User: The target is the bacterial mRNA interferase HigB: MHIITRRRITEAKALYPQCASALAGWLKVVEKNEFKSFAELRAVFNSIDKVGDLFVFDIGGNKLRLIASIHFNRKKLYIRHILTHQEYDKDKWKE

The starting binder is an antibody Fv: VH: QVQLVQSGAEVKKPGASVKVSCKASGYTSTYYYIHWVRQAPGQGLEWMGYIRYNRGTTKYAQNFQDRVTMTRDTSISTAYMELSRLRSDDTAVYYCARSESIAESHDFEYWGQGTTVTVSS VL: DIVMSQSPSSLSASVGDRVTITCKSSQSIYSDEYEFNPLAWYQQKPGKSPKLLIYWANSLESGVPDRFSGSGSGTDFTLTISSLQPEDFATYYCQQYYSPTTFGQGTKLEIK

Here is the predicted structure of the unmutated complex.
Amino acid sequence: MHIITRRRITEAKALYPQCASALAGWLKVVEKNEFKSFAELRAVFNSIDKVGDLFVFDIGGNKLRLIASIHFNRKKLYIRHILTHQEYDKDKWKE
Amino acid sequence: QVQLVQSGAEVKKPGASVKVSCKASGYTSTYYYIHWVRQAPGQGLEWMGYIRYNRGTTKYAQNFQDRVTMTRDTSISTAYMELSRLRSDDTAVYYCARSESIAESHDFEYWGQGTTVTVSS
Amino acid sequence: DIVMSQSPSSLSASVGDRVTITCKSSQSIYSDEYEFNPLAWYQQKPGKSPKLLIYWANSLESGVPDRFSGSGSGTDFTLTISSLQPEDFATYYCQQYYSPTTFGQGTKLEIK
Repeated sequence: MHIITRRRITEAKALYPQCASALAGWLKVVEKNEFKSFAELRAVFNSIDKVGDLFVFDIGGNKLRLIASIHFNRKKLYIRHILTHQEYDKDKWKE
Repeated sequence: QVQLVQSGAEVKKPGASVKVSCKASGYTSTYYYIHWVRQAPGQGLEWMGYIRYNRGTTKYAQNFQDRVTMTRDTSISTAYMELSRLRSDDTAVYYCARSESIAESHDFEYWGQGTTVTVSS
Repeated sequence: DIVMSQSPSSLSASVGDRVTITCKSSQSIYSDEYEFNPLAWYQQKPGKSPKLLIYWANSLESGVPDRFSGSGSGTDFTLTISSLQPEDFATYYCQQYYSPTTFGQGTKLEIK
């Protein structure tokens, strides 16, 4: 998948140094694979959740939620938000 | 397969209104925009505005702000464009087109077949 | 609003020719946030809806022949057809979607 953009990951590593390794790991897995469906995505990311049309990834256990939009036909993944557990529970990202 | 199917051709008099429908099928997501683009005979493409399908929020091109209304009915997967106070220079083919709302990226992967609206006295 | 100027307005060419069409924006449309140019190219044949060819200035839409390519950044963009085929005679439009969408005026490509 092509990530839009890797800069969002670089910025998140700076804000959350304790999650830097988990963010790098997530990036490698997503960039190395071309997922054709949610089912294929879930086979690799067991705890992924789908909320409406958005996909929610757990990063570093319960530390971060990465919220993405995915265009499967174009093989693009768009990072919408990278939130702490507390920020995610406030539901503002659904707006 | 995603399809956008529009309502049939219309003939109107100056001062009337027209409402064109655009029915989406073959898609399960509501996270997209429906745009309206018109093309007068022998002319280029002119963007009129969009509706964000899931929220119903709109943005209109400045030239149409006072005359256009865009709505949708999520129960039948249909978007609408209504243009009021029609003039003869509103004679055109009216297209609906779909974009994804990712990063406000509004390239149009899918288009309706077009609806011819003729305004004549 | 961002004005898109296409050149030429019309073009005559033969099958097998290399064709270039240019599109110039009145201001830069490079998206620093997403690191791409929100520019698309469309093909339209008479009586038909436009067909997307290129998105993000240089990305080929699925199912579009690879003789079509896009290039450019900022204000200056080019659509290239490397070896013109009979089915490529059409009108071509650029579209910016950095701000409220605007289209170029079109380029009519005719058989010579």

Where does it sit?

Advisor: It lies across the target's strands, with heavy I102, light Y34 and light W56 covering a patch around I4, S69 and Y78. Acidic binder residues pair with target R7 and R74, and heavy CDR-H1 meets target D53. Numbering runs sequentially along each chain. All structures and binding outcomes here are computed, and none has been measured.

User: I'm thinking about heavy S99I + I102F. Worth it?

Advisor: In CDR-H3, S99 has no lasting target contact, while I102 rests on target S69 and Y78. Probably not: binding is predicted to fall sharply. No reliable pose emerges, so contacts cannot say which mutation is responsible.

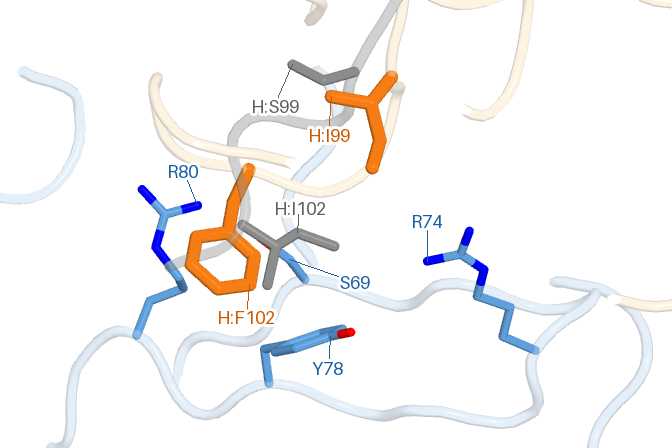
Heavy S99I + I102F is overlaid on the earlier pose near target S69, R74, Y78 and R80, with old side chains gray, new ones orange and target residues blue. Throughout, dashed lines are the polar contacts of just the one model drawn; the text goes by what most predictions agree on, which may be fewer bonds.

User: What would you expect from heavy R52I + light Y55D?

Advisor: Heavy R52 in CDR-H2 sits near the like-charged target R80, and light framework Y55 leans on target R74. Expect much weaker binding. The pose is uncertain, leaving the cause unresolved.

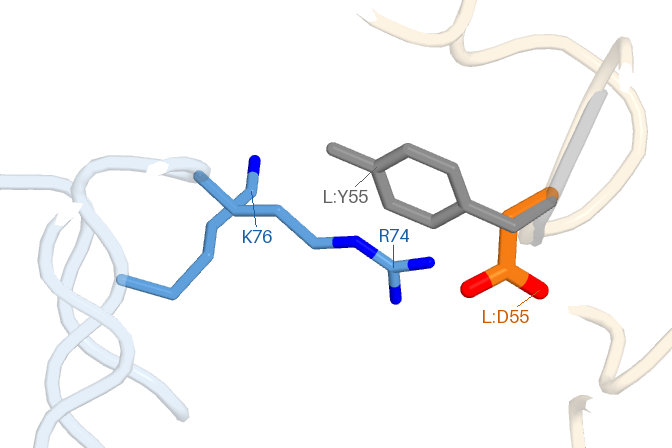
Light Y55D is overlaid on the earlier pose beside target R74 and K76.

User: What happens if we go with heavy T30R + I102M?

Advisor: T30 in CDR-H1 only grazes target D53, and I102 lies against target S69 and Y78. Predicted binding gets weaker, with no dependable pose to explain why. The starting design remains the best so far.

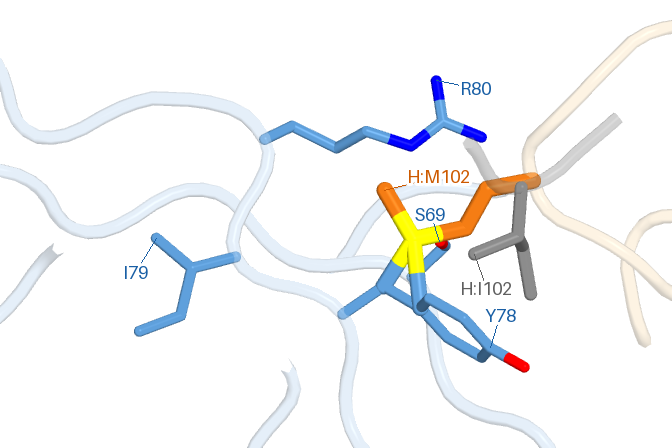
Heavy I102M appears with target S69, Y78, I79 and R80.

User: Suppose heavy I102F + light P38K were introduced. What would happen?

Advisor: Heavy I102 touches target S69 and Y78, while light P38 in CDR-L1 has no stable partner. Binding is predicted to improve, and both mutations carry forward. F102 keeps those contacts and adds target I4, I70, H71, K76 and L77, while light Y34 replaces light W56 against target Y78. K38 makes no lasting contact. The broad ring plausibly covers the strands better, though this pair cannot separate the two mutations.

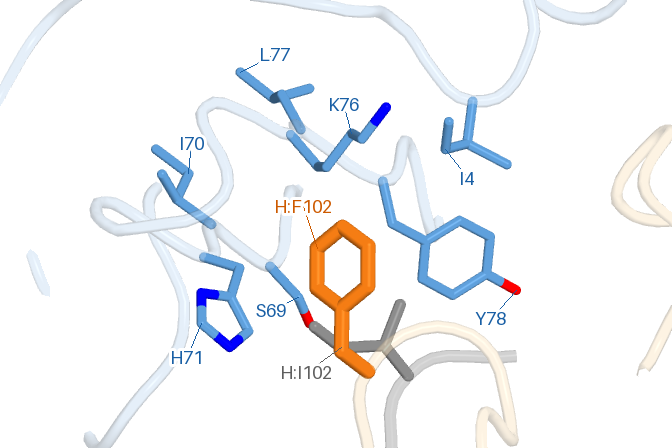
Heavy I102F appears with target I4, S69, H71, K76 and Y78.

User: Explain briefly how heavy D107W + light Y34V changes binding.

Advisor: Heavy D107 in CDR-H3 forms a salt bridge with target R74, and light Y34 in CDR-L1 covers target I4 and Y78. The pair severely erodes predicted binding and yields no trustworthy pose. Losing the charge, the ring or both could be responsible.

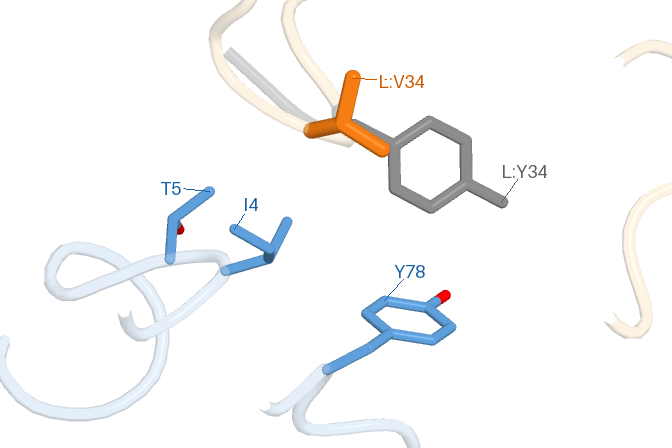
Light Y34V is overlaid on the earlier pose near target I4, T5 and Y78.

User: Is light E33Y + Y34I an improvement or a regression over the best design so far?

Advisor: E33 brushes target T5, R7 and Y78, next to Y34 on target I4 and Y78. A large regression is predicted, without a clear pose. This variant also removes the ring at light 34, which is suggestive but does not isolate it.

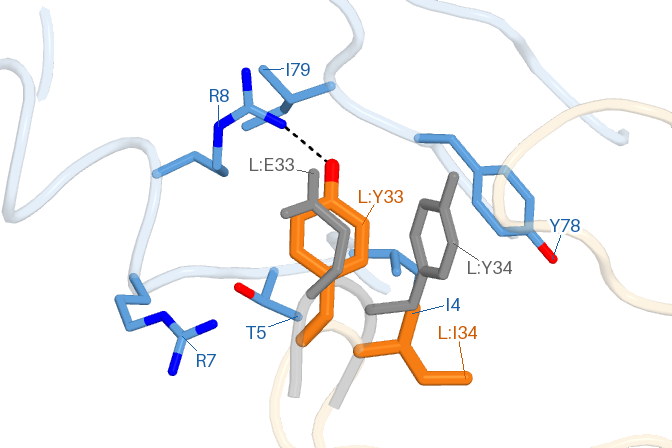
Light E33Y + Y34I appears with target I4, T5, R7 and Y78.

User: Is heavy F102Q worth trying?

Advisor: F102 spreads over target I4, S69 to H71 and K76 to Y78. Probably not: binding is predicted to fall. Glutamine retains only S69 and Y78, and light W56 takes target Y78 back from light Y34. A flexible polar side chain apparently cannot replace the flat hydrophobic ring, so F102 stays.

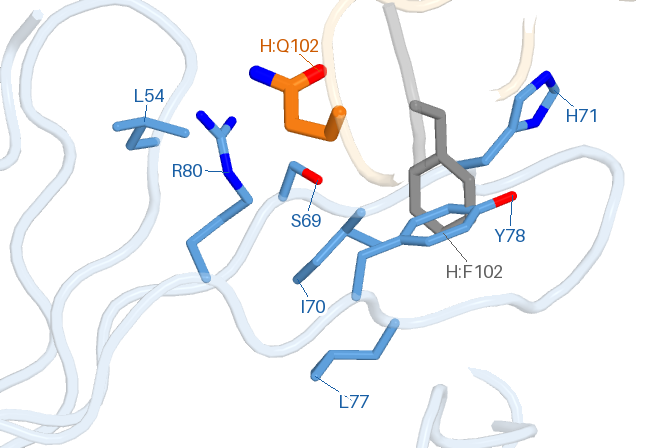
Heavy F102Q appears with target S69, I70, H71, L77 and Y78.

User: What would you expect from light Y34H?

Advisor: Y34 lies against target I4 and Y78. Expect roughly unchanged binding. Histidine keeps both contacts, suggesting that a smaller aromatic ring suffices. The best design so far retains tyrosine.

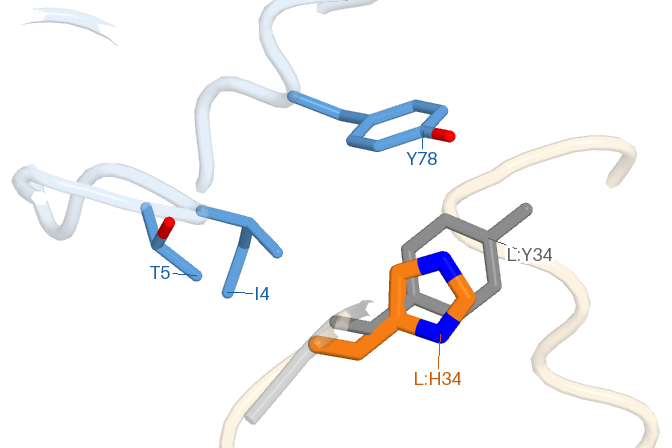
Light Y34H appears with target I4, T5 and Y78.

User: What happens with heavy S101D?

Advisor: S101 in CDR-H3 has no consistent target partner. Predicted binding improves, and the mutation is kept. D101 makes a salt bridge and a backbone hydrogen bond with target R80, so charge pairing is the likely reason.

Other contacts shift too. Heavy Y31 trades a hydrogen bond with target D53 for one to the target K94 backbone, heavy R55 pairs with target E95, and heavy F102 slips off target I4.

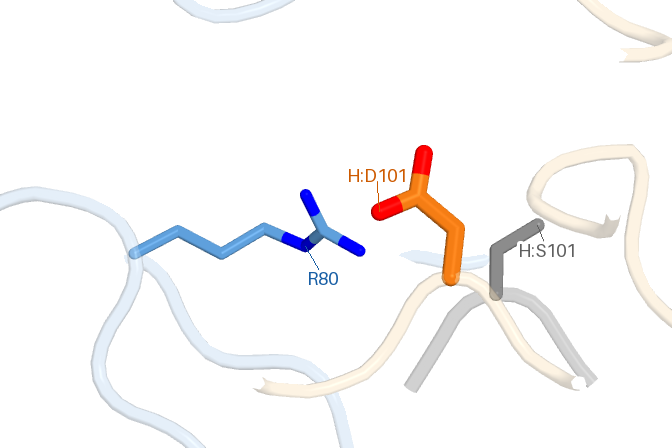
Heavy S101D appears beside target R80.

User: Suppose heavy T30R were introduced alone?

Advisor: T30 has a backbone hydrogen bond with target D53. Little change in binding is expected. Arginine preserves that bond, perhaps because it depends little on the side chain, while the bridge from heavy R55 to target E95 disappears. T30 stays.

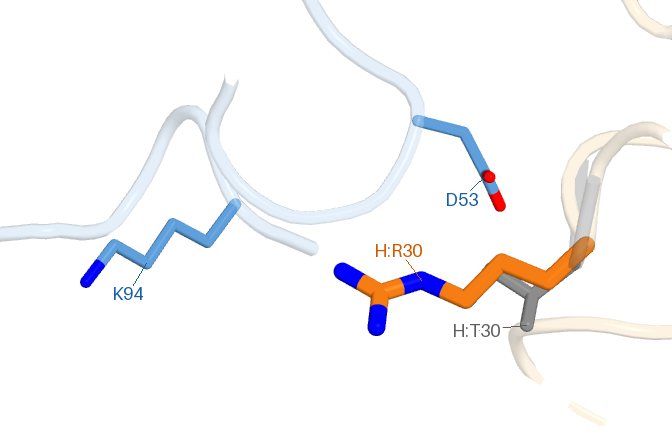
Heavy T30R appears with target D53 and K94.

User: How does light Y34H + S59E change binding?

Advisor: Y34 contacts target I4 and Y78, while S59 in CDR-L2 has no regular contact. The pair boosts predicted binding and joins the best design so far. H34 holds the same partners, and E59 forms a salt bridge with target K76. Since Y34H alone is about neutral in the earlier design, the new bridge probably supplies the gain.

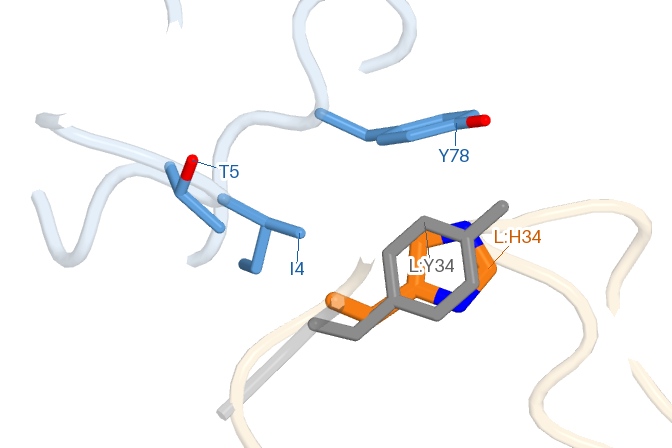
Light Y34H is shown beside target I4, T5 and Y78.

User: Is heavy F102W + light D32E an improvement or a regression?

Advisor: Heavy F102 covers its strand patch, again including target I4, and light D32 in CDR-L1 has a backbone hydrogen bond with target R7. A large regression is predicted. E32 keeps its bond, but W102 loses target I4, I70 and L77, and heavy D101 loses its bridge to target R80. Despite some added packing elsewhere, tryptophan may be too bulky here, though neither mutation is isolated.

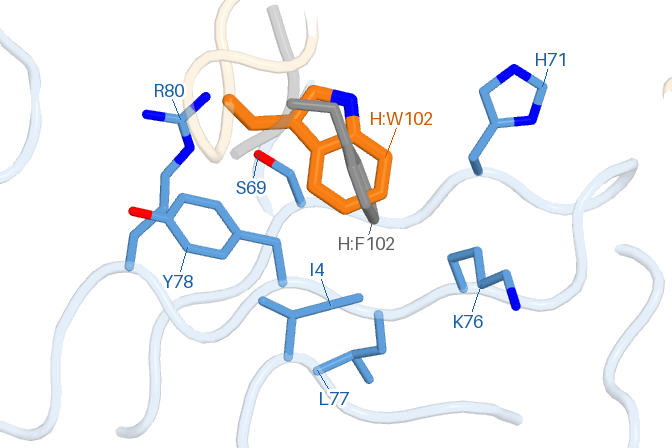
Heavy F102W appears with target I4, S69, H71, K76, Y78 and R80.

User: I'm thinking about reverting with heavy D101S. Worth it?

Advisor: D101 holds target R80 through a salt bridge and a backbone hydrogen bond. Probably not: binding is predicted to drop. Serine only skims target S69 and R80, which supports the value of the charge pair. D101 stays.

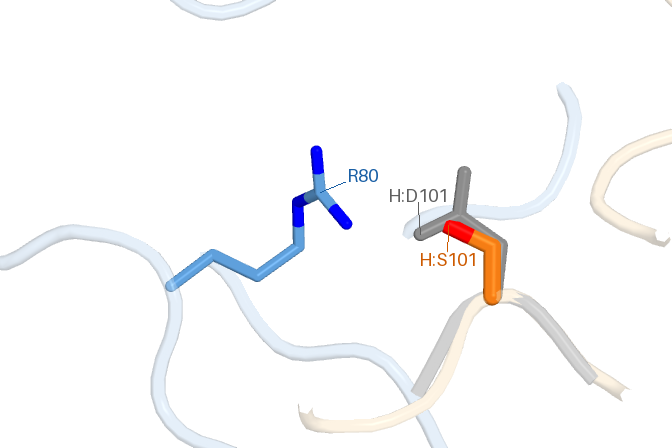
Heavy D101S appears beside target R80.

User: What would you expect from heavy S29N + light Y55F?

Advisor: Heavy S29 in CDR-H1 rests against target D53, and light Y55 against target R74. Expect about the same binding. Both contacts persist, so the tyrosine hydroxyl looks dispensable. Neither mutation is carried forward.

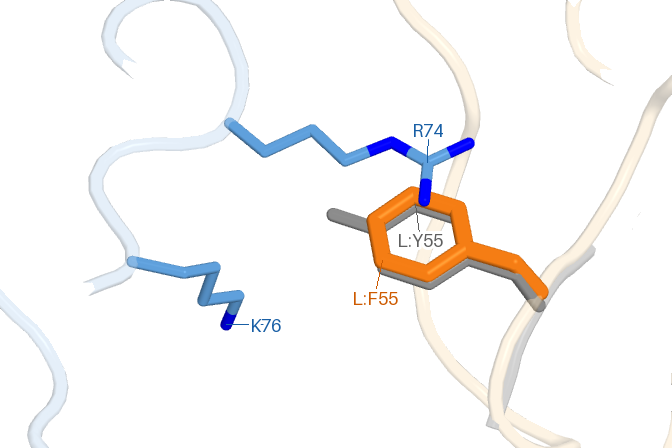
Light Y55F appears with target R74 and K76.

User: What happens if we go with light H34E?

Advisor: H34 sits on target I4 and Y78. Predicted binding gets much weaker. Glutamate keeps I4 but loses Y78, and heavy F102 loses target I70, K76 and L77. A carboxylate probably suits this hydrophobic spot poorly, and the ring may also help seat CDR-H3.

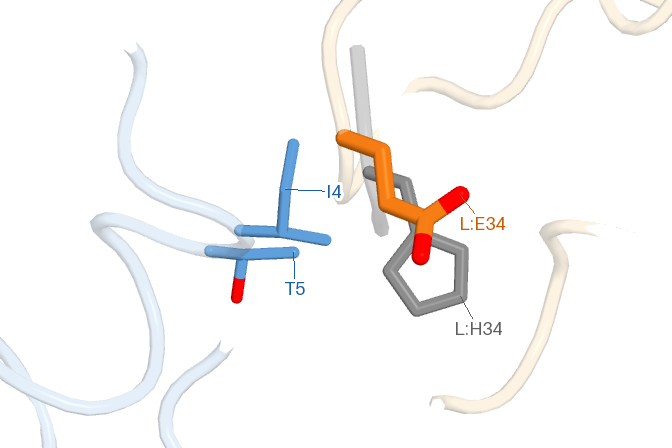
Light H34E appears near target I4 and T5, with the earlier binder overlaid on the new pose.

User: Suppose heavy T30N were introduced?

Advisor: T30 now has both a backbone and a side-chain hydrogen bond with target D53. Hardly any change in binding is predicted. Asparagine keeps only the backbone bond, suggesting the other adds little. T30 is retained.

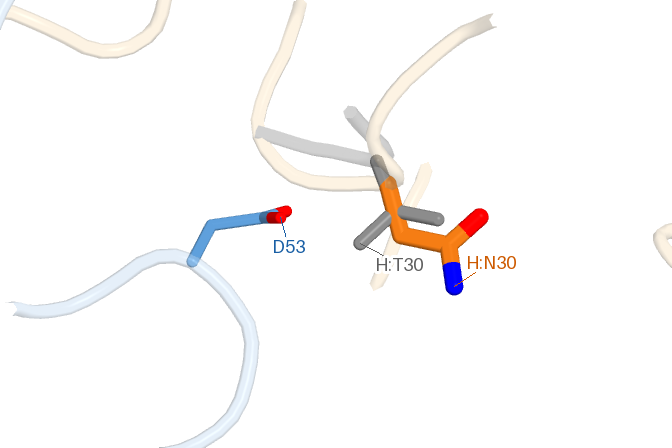
Heavy T30N appears beside target D53.

User: How does heavy D101S + F102I change binding?

Advisor: D101 pairs with target R80, and F102 spans the target's strands. Reverting both greatly erodes predicted binding. S101 has no lasting contact, and I102 misses target I4 and L77. The predicted loss exceeds that of D101S alone, suggesting phenylalanine contributes in its own right.

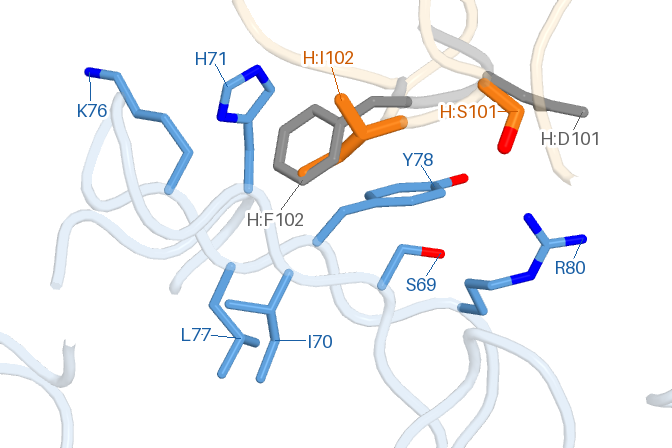
Heavy D101S + F102I appears with target S69, H71, K76, Y78 and R80.

User: Which design comes out best, and what does this target want?

Advisor: The best carries heavy S101D + I102F and light Y34H + P38K + S59E: VH: QVQLVQSGAEVKKPGASVKVSCKASGYTSTYYYIHWVRQAPGQGLEWMGYIRYNRGTTKYAQNFQDRVTMTRDTSISTAYMELSRLRSDDTAVYYCARSEDFAESHDFEYWGQGTTVTVSS VL: DIVMSQSPSSLSASVGDRVTITCKSSQSIYSDEHEFNKLAWYQQKPGKSPKLLIYWANELESGVPDRFSGSGSGTDFTLTISSLQPEDFATYYCQQYYSPTTFGQGTKLEIK

It is predicted to bind far better than the start, with moderate confidence in the modelled interface.

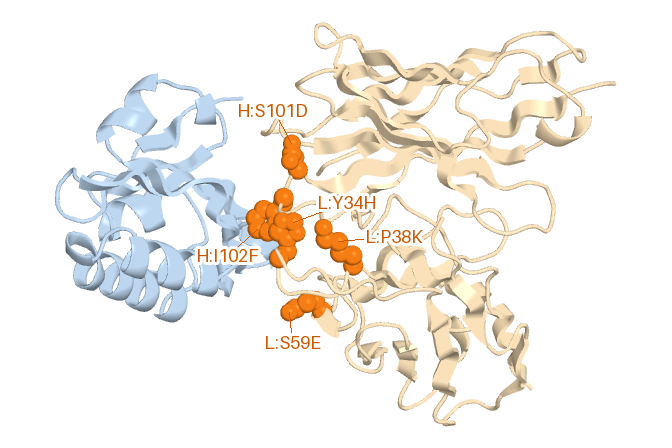
The whole complex shows the target in pale blue and the binder in pale orange, with side chains that differ from the start as orange spheres.

The predictions favor an aromatic center bordered by acidic residues. Phenylalanine at heavy 102 covers the target's strands, and tyrosine or histidine at light 34 covers target I4 and Y78. Around them, heavy D101 pairs with target R80 and light E59 with target K76. Heavy D107, heavy E109 and light E61 also bridge to target R74, and light E35 to target R7, though their individual worth is untested, as is that of light K38.

Heavy 29 and 30 tolerate asparagine, and light 55 accepts phenylalanine. The predictions argue against glutamine or isoleucine at heavy 102, glutamate at light 34, and removing the acid at heavy 101. On the weaker evidence of paired mutations, they also disfavor tryptophan or methionine at heavy 102 and branched aliphatic side chains at light 34.